The target is a LuxR-family transcriptional regulator from Truepera.

Target sequence: MHVWVFSDVRLLQRGLIELVTHLGFTAHAIHTPEVEVALWHLKRTAPPFPPPPPLPTLALFSGTEDDVIRLLQRGYRGYLSPQDDDAQLFKALQALRRGEIWASRELLTRTIGSLSTPQLTEREREVLGLLAQGLSNRAIGERLGISERTVKTHVANLFDKFGVRTRLELAAQVQP

Starting minibinder: MRKFSDEEVEEIFEALLEYVEENDPELLERFSKEDLRQFVRIMRYIGNLTLEQMLERMKREVEEL

The predicted pose of the binder on its target:
Amino acid sequence: MHVWVFSDVRLLQRGLIELVTHLGFTAHAIHTPEVEVALWHLKRTAPPFPPPPPLPTLALFSGTEDDVIRLLQRGYRGYLSPQDDDAQLFKALQALRRGEIWASRELLTRTIGSLSTPQLTEREREVLGLLAQGLSNRAIGERLGISERTVKTHVANLFDKFGVRTRLELAAQVQP
Amino acid sequence: MRKFSDEEVEEIFEALLEYVEENDPELLERFSKEDLRQFVRIMRYIGNLTLEQMLERMKREVEEL
Repeated sequence: MHVWVFSDVRLLQRGLIELVTHLGFTAHAIHTPEVEVALWHLKRTAPPFPPPPPLPTLALFSGTEDDVIRLLQRGYRGYLSPQDDDAQLFKALQALRRGEIWASRELLTRTIGSLSTPQLTEREREVLGLLAQGLSNRAIGERLGISERTVKTHVANLFDKFGVRTRLELAAQVQP
Repeated sequence: MRKFSDEEVEEIFEALLEYVEENDPELLERFSKEDLRQFVRIMRYIGNLTLEQMLERMKREVEEL
């Protein structure tokens, strides 16, 4: 099996290439025609997560169940914690090659249940509606009776839930 | 198939920090502690890499900059 291994941390990318090779697979540092699956190490920095490449992709990531749901919604086909052992990594990569998804049944059910729209809090829905009308964060805060700082927190959560990187992309999500 | 505990990884990580500080202390400024901890975890699954072998991998990363 040919595996594309990626990390923004070169030391970790090289280490993961060694690990994947140790498991008996062929590791690639770049996307080549032979690659069948990808293993992408994702830093827990700030959402949104990058979109996966156009092949079955296993996210190696340390995060919450909500983060995993967002990864699966972005099109990743599996999730593995850095805390999981190499036997789990081996099984996950083989499952993805077979077209299977590597995630718990509970997380898959929650992910499927939210495919049409992300679950929003009432406040997040209000902020999104005003944002889509073109109001600034300050104007949204004035309308809702909350601070601009609180609005920024809601907007950041909305970016994360919709998996978008710009205010324009977020506003486009509320098409009638 | 042997899983290493977080305690075992932490012990090796601390030993690596001491070893690098004694041999090439400036190298520690090039890596975050969290990234080095994950590196130790990965190397531990591969096998019994020595602290010297881990240090050499760290140096190789820096030399390509």

All structures and binding effects here are computed, not measured.

## Variant 1

Q: How does the binder fare with F39M, R60F and E64L?

A: It scores below the starting design, which remains the running best. Originally, F39 rests against target L11, R60 grazes target R14, and E64 forms salt bridges with target R10 and R14. The variant has no reliable placement. Leucine cannot pair with arginine, which may contribute.

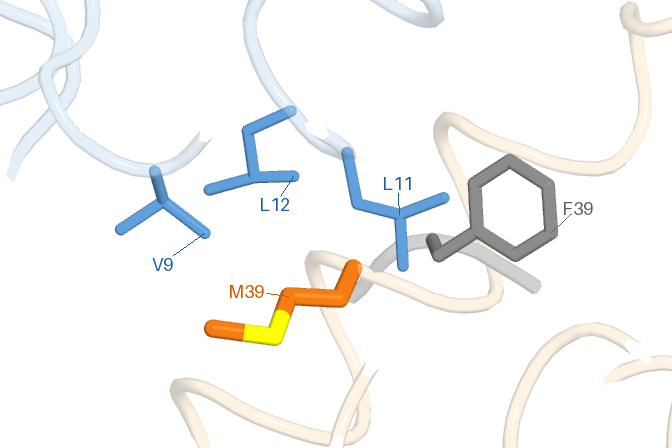
Binder F39M near target V9, L11 and L12, with the old side chain gray, the new one orange and target residues blue. Dashes in these pictures mark polar contacts in a single prediction; the description keeps to bonds found in a majority of the models.

## Variant 2

Q: What follows from E26G and I46G?

A: The calculation disfavors them, leaving the binding mode uncertain. E26 has no lasting target contact, but I46, in helix 3, lies against target E18 and L19. Glycine removes that side chain and can loosen either helix.

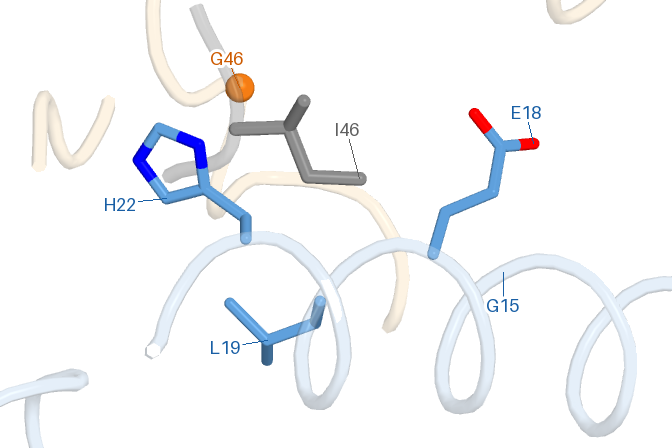
I46G, laid onto the earlier pose, with target G15, E18, L19 and H22.

## Variant 3

Q: What about L36M with I46R?

A: Binding is less likely, by the model, and no dependable pose emerges. L36 only brushes target L11. Arginine at 46 could in principle pair with target E18, but its charge may suit neighboring L19 poorly.

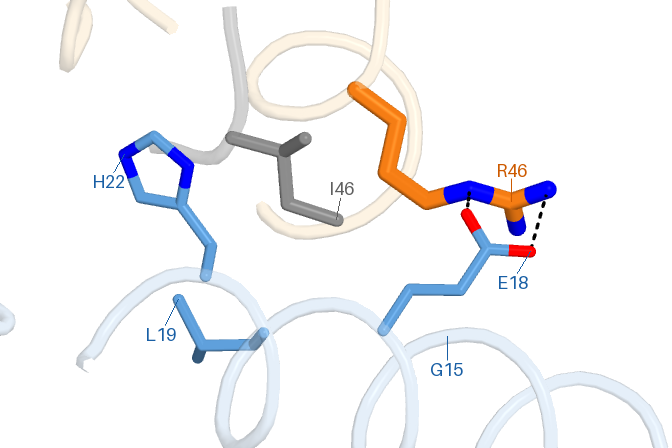
I46R with target G15, E18, L19 and H22.

## Variant 4

Q: What do L36E and Q38E do in helix 3?

A: The modelled interface deteriorates. L36 and Q38 originally meet target L11 and L12, respectively. The new contacts are unresolved, but burying carboxylates against leucines is plausibly costly.

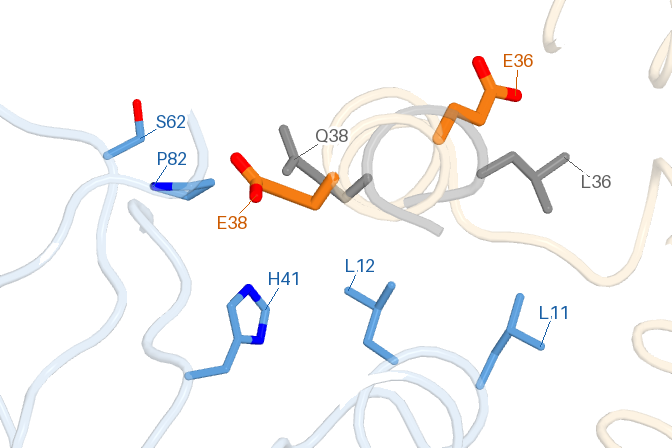
Q38E and L36E, laid onto the earlier pose, with target L11, L12, H41, S62 and P82.

## Variant 5

Q: How do L36F, F39E and E61D compare?

A: This variant scores below the running best and cannot be placed with confidence. F39E puts charge where a ring met target L11, while L36F adds bulk nearby. E61, in helix 4, bridges target R10 and R14, and the shorter aspartate may not reach both.

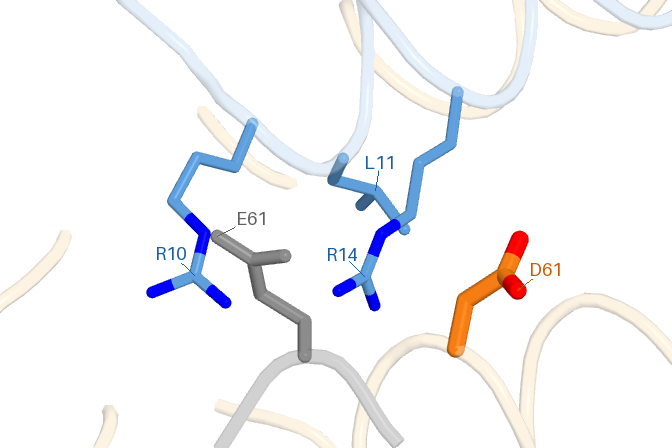
E61D, laid onto the earlier pose, with target R10, L11 and R14.

## Variant 6

Q: And Q38H together with F39L?

A: The pair is disfavored by the calculation, so the starting design stays. The original residues cover target L12 and L11. A polar ring and a smaller hydrophobe may fit them less well, though no trustworthy pose shows it.

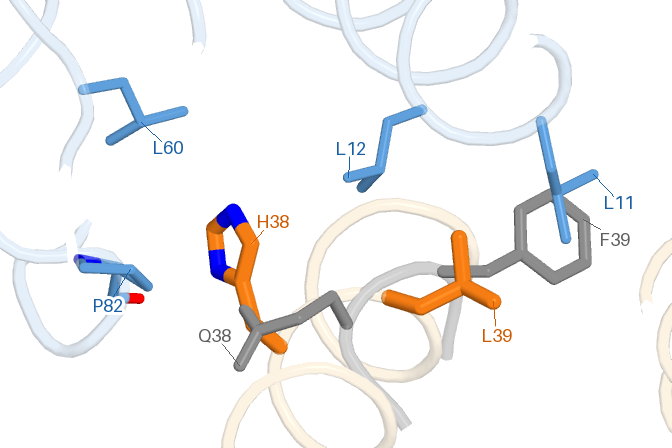
Q38H and F39L with target L11, L12, L60 and P82.

## Variant 7

Q: What happens with K3H, S32D and Q38L?

A: The modelled interface improves greatly, and all three carry forward in the new running best. Where K3 and S32 had no stable contacts, H3 hydrogen-bonds to target D85 and D32 grazes target K43. L38 keeps the contact with target L12 and adds P82, a nonpolar patch that should suit leucine better than glutamine.

Elsewhere, binder D35 reaches target L12 and binder Y45 gains a backbone hydrogen bond with target H22, while binder M43 leaves target G15. No single substitution can claim the gain.

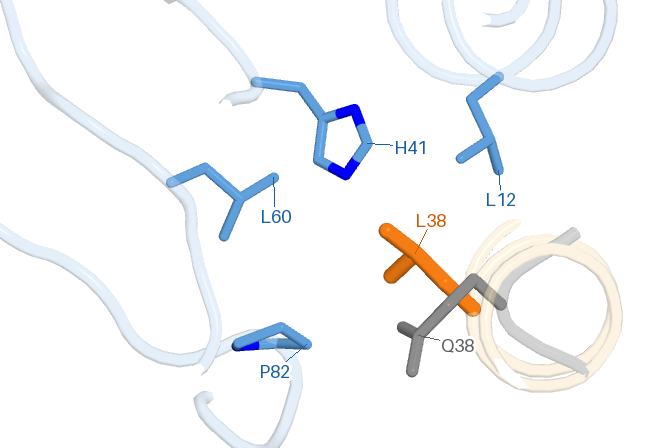
Q38L with target L12, H41, L60 and P82.

## Variant 8

Q: Where do D32T, L38F and Q53E lead?

A: The variant scores far below the running best. F38 adds target L60 to L12 and P82, but the binder shifts: its F31 loses target L11, and its D35 loses target V9 and L12, despite some new contacts elsewhere. T32 gives up the light touch on target K43, and position 53 stays out of contact. The ring may be too bulky for the original seating.

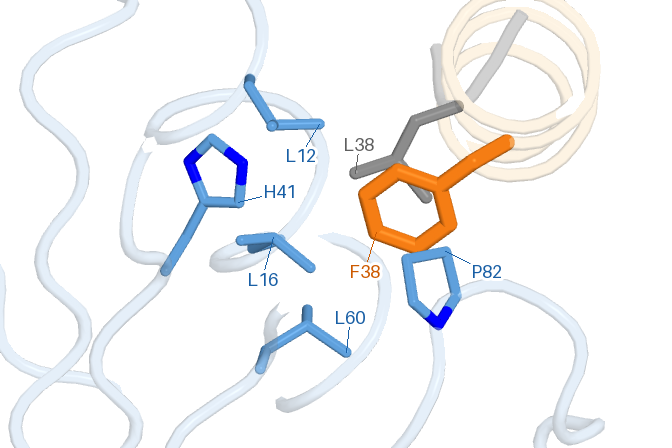
L38F with target L12, L16, H41, L60 and P82.

## Variant 9

Q: What is the effect of H3K, I46A and E64K?

A: By the model, binding becomes much less likely, with no convincing pose. The substitutions remove the histidine bonded to target D85, shrink the cover over target E18 and L19, and reverse a charge paired with target R10 and R14. Any of these could contribute.

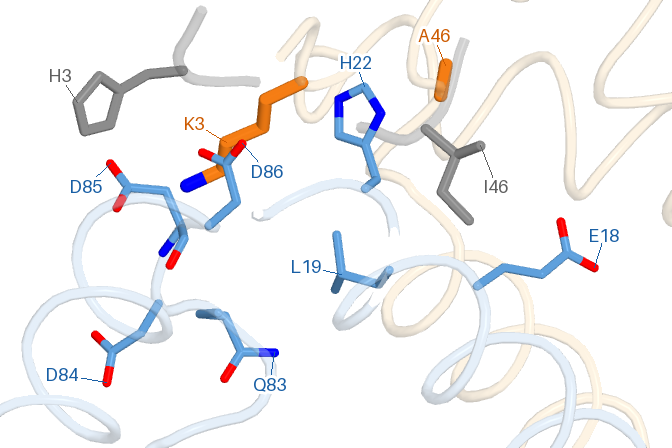
I46A and H3K, laid onto the earlier pose, with target E18, L19, H22 and Q83 through D86.

## Variant 10

Q: How are L38V and M58Y received?

A: The calculation strongly disfavors them and settles on no clear placement. Valine may be too short to span target L12 and P82 as leucine does. Tyrosine might crowd the spot where M58 skims target L11.

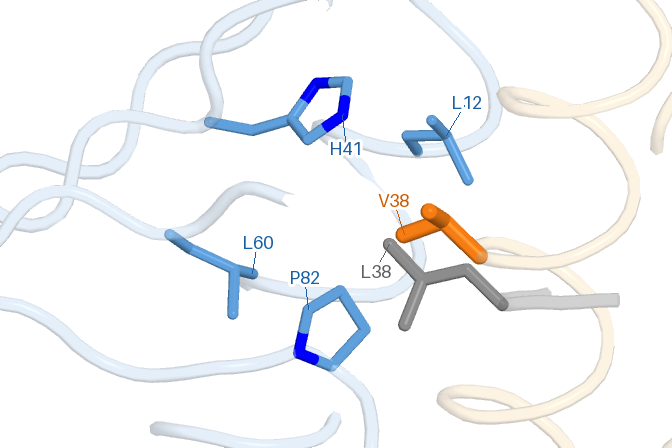
L38V with target L12, H41, L60 and P82.

## Variant 11

Q: What comes of F31H and F39M?

A: The modelled interface deteriorates sharply. Both phenylalanines lean on target L11; M39 keeps that contact and adds L12, but the more polar H31 disengages. The binder moves, with its D35 trading target V9 and K43 for H41, and its I42 losing target L16. This suggests that a hydrophobic ring at 31 helps hold the pose.

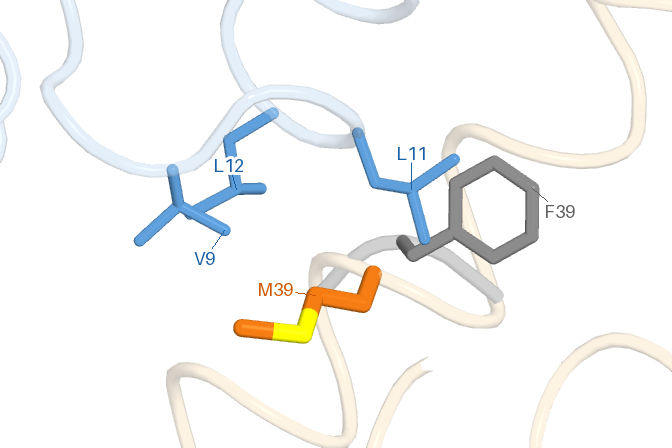
F39M with target V9, L11 and L12.

## Variant 12

Q: How about R30Y and F31Y?

A: This variant scores above the running best and replaces it, so both tyrosines carry forward. Y31, in a loop, meets target L11 as phenylalanine did, and position 30 makes no persistent target contact before or after. The contacts do not explain the gain.

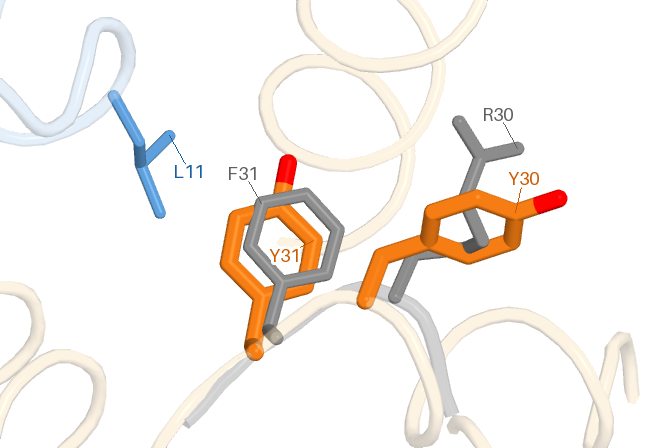
F31Y and R30Y with target L11.

## Variant 13

Q: What results from F4P, Y45T and M58I?

A: The variant scores about level with the running best, which is kept. T45 retains target D86 and gains L19, but loses D85 and the backbone hydrogen bond with H22. I58 meets target L11 like methionine, and position 4 stays clear. Binder Y31 gains target V9, and binder D32 forms a salt bridge with target K43, so gains may offset losses.

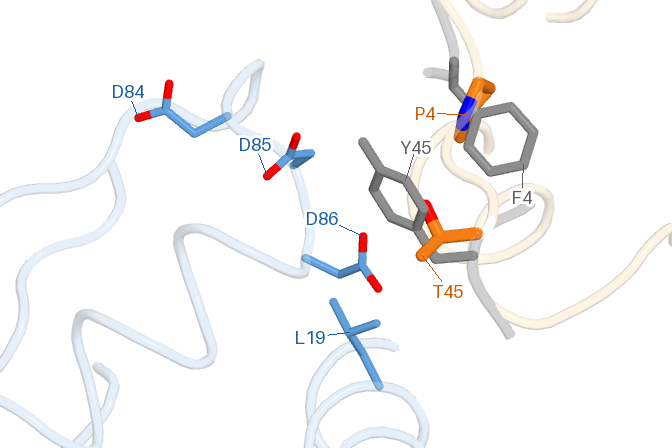
Y45T and F4P with target L19, D84, D85 and D86.

## Variant 14

Q: What does pairing H3K with I46G do?

A: It makes binding far less likely, by the model. K3 loses histidine's hydrogen bond to target D85, so an opposite charge alone does not appear to secure that contact. G46 leaves target E18 and L19 uncovered, and binder E61 loses its salt bridge with target R10.

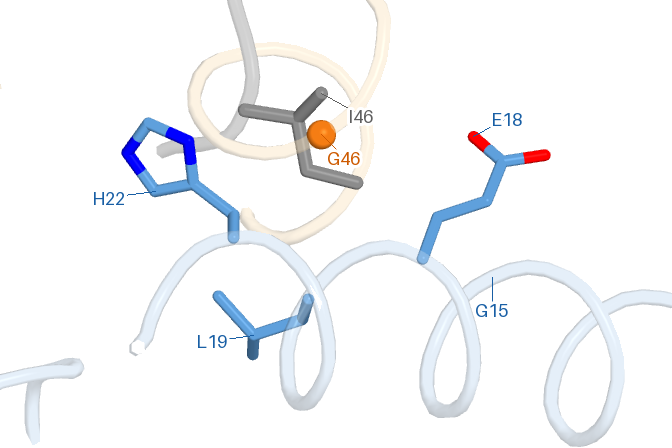
I46G with target G15, E18, L19 and H22.

## Variant 15

Q: How do I42D, M58S and E64M fare?

A: They are heavily disfavored by the calculation, and the pose is undetermined. I42 nestles against target G15, L16 and L19, probably a poor home for a charge. Serine offers target L11 less nonpolar surface than M58, and methionine cannot keep E64's salt bridge with target R14.

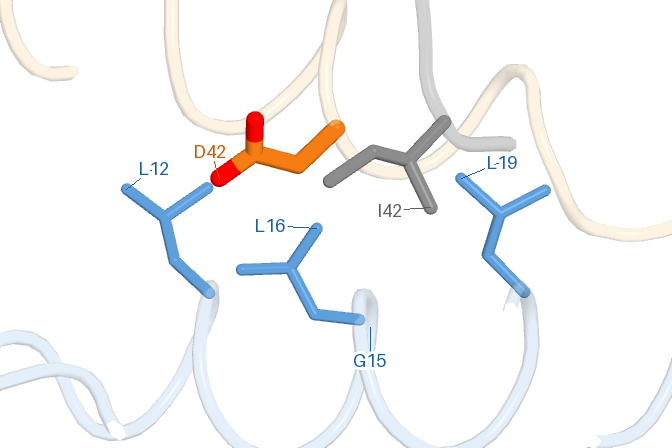
I42D, laid onto the earlier pose, with target L12, G15, L16 and L19.

## Variant 16

Q: What is the outcome of L17K and L55F?

A: The modelled interface is essentially unchanged, and the running best stays. These positions, in helices 1 and 4, make no regular target contact in either form, which may explain the tolerance.

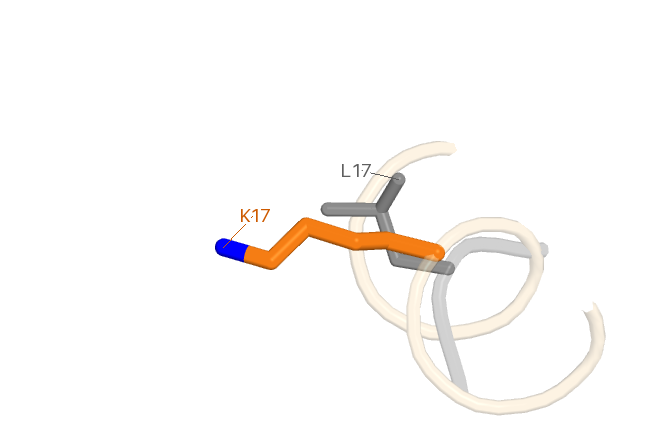
L17K, with no target residue near enough to draw.

## Variant 17

Q: What do R60H and E61R bring?

A: The variant scores below the running best. H60 removes a positive charge close to target R14, but R61 only skims target R10 and R14, losing glutamate's salt bridges with both and its contact with L11. Those losses seem to outweigh new contacts from binder M1 to target D86 and binder D32 to target K43.

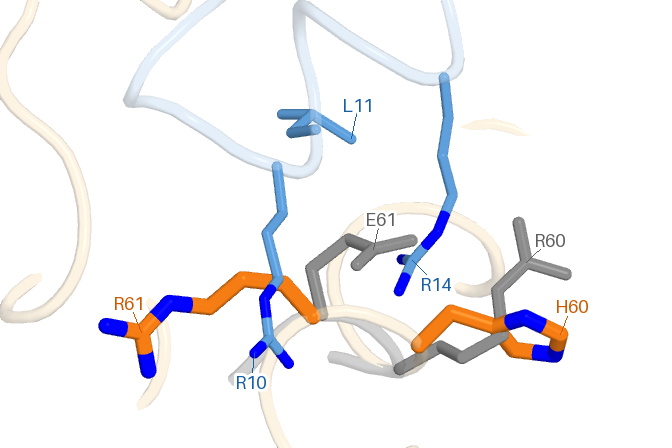
E61R and R60H with target R10, L11 and R14.

## What the target wants

The best design overall is variant 12, carrying K3H, R30Y, F31Y, S32D and Q38L. It is much more likely to bind than the starting design, by the model.

Final sequence: MRHFSDEEVEEIFEALLEYVEENDPELLEYYDKEDLRLFVRIMRYIGNLTLEQMLERMKREVEEL

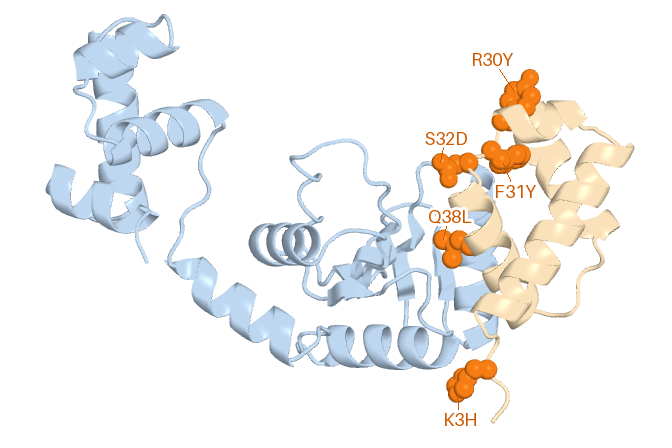
The final complex, with the target pale blue, the binder pale orange and side chains that differ from the start as orange spheres.

The predictions favor a hydrophobic center with polar edges, although every variant combines substitutions, so individual roles are inferred. In the center, binder Y31, F39 and M58 gather around target L11, L38 spans target L12 and P82, and I42 and I46 cover the target helix from G15 to L19. The preferred side chains are aromatic at 31 and 39, leucine at 38, and isoleucine at 42 and 46.

At the edges, the predictions favor glutamates at binder 61 and 64 facing target R10 and R14, and histidine at 3 facing target D85. Salt bridges from binder D35 to target K43 and binder R57 to target E18 persist but go untested. Positions 4, 17, 45, 55 and 58 tolerate some change.

The calculations argue against putting charge in the hydrophobic center, shrinking position 46, using histidine at 31, moving away from leucine's size at 38, or placing positive residues at 61 and 64.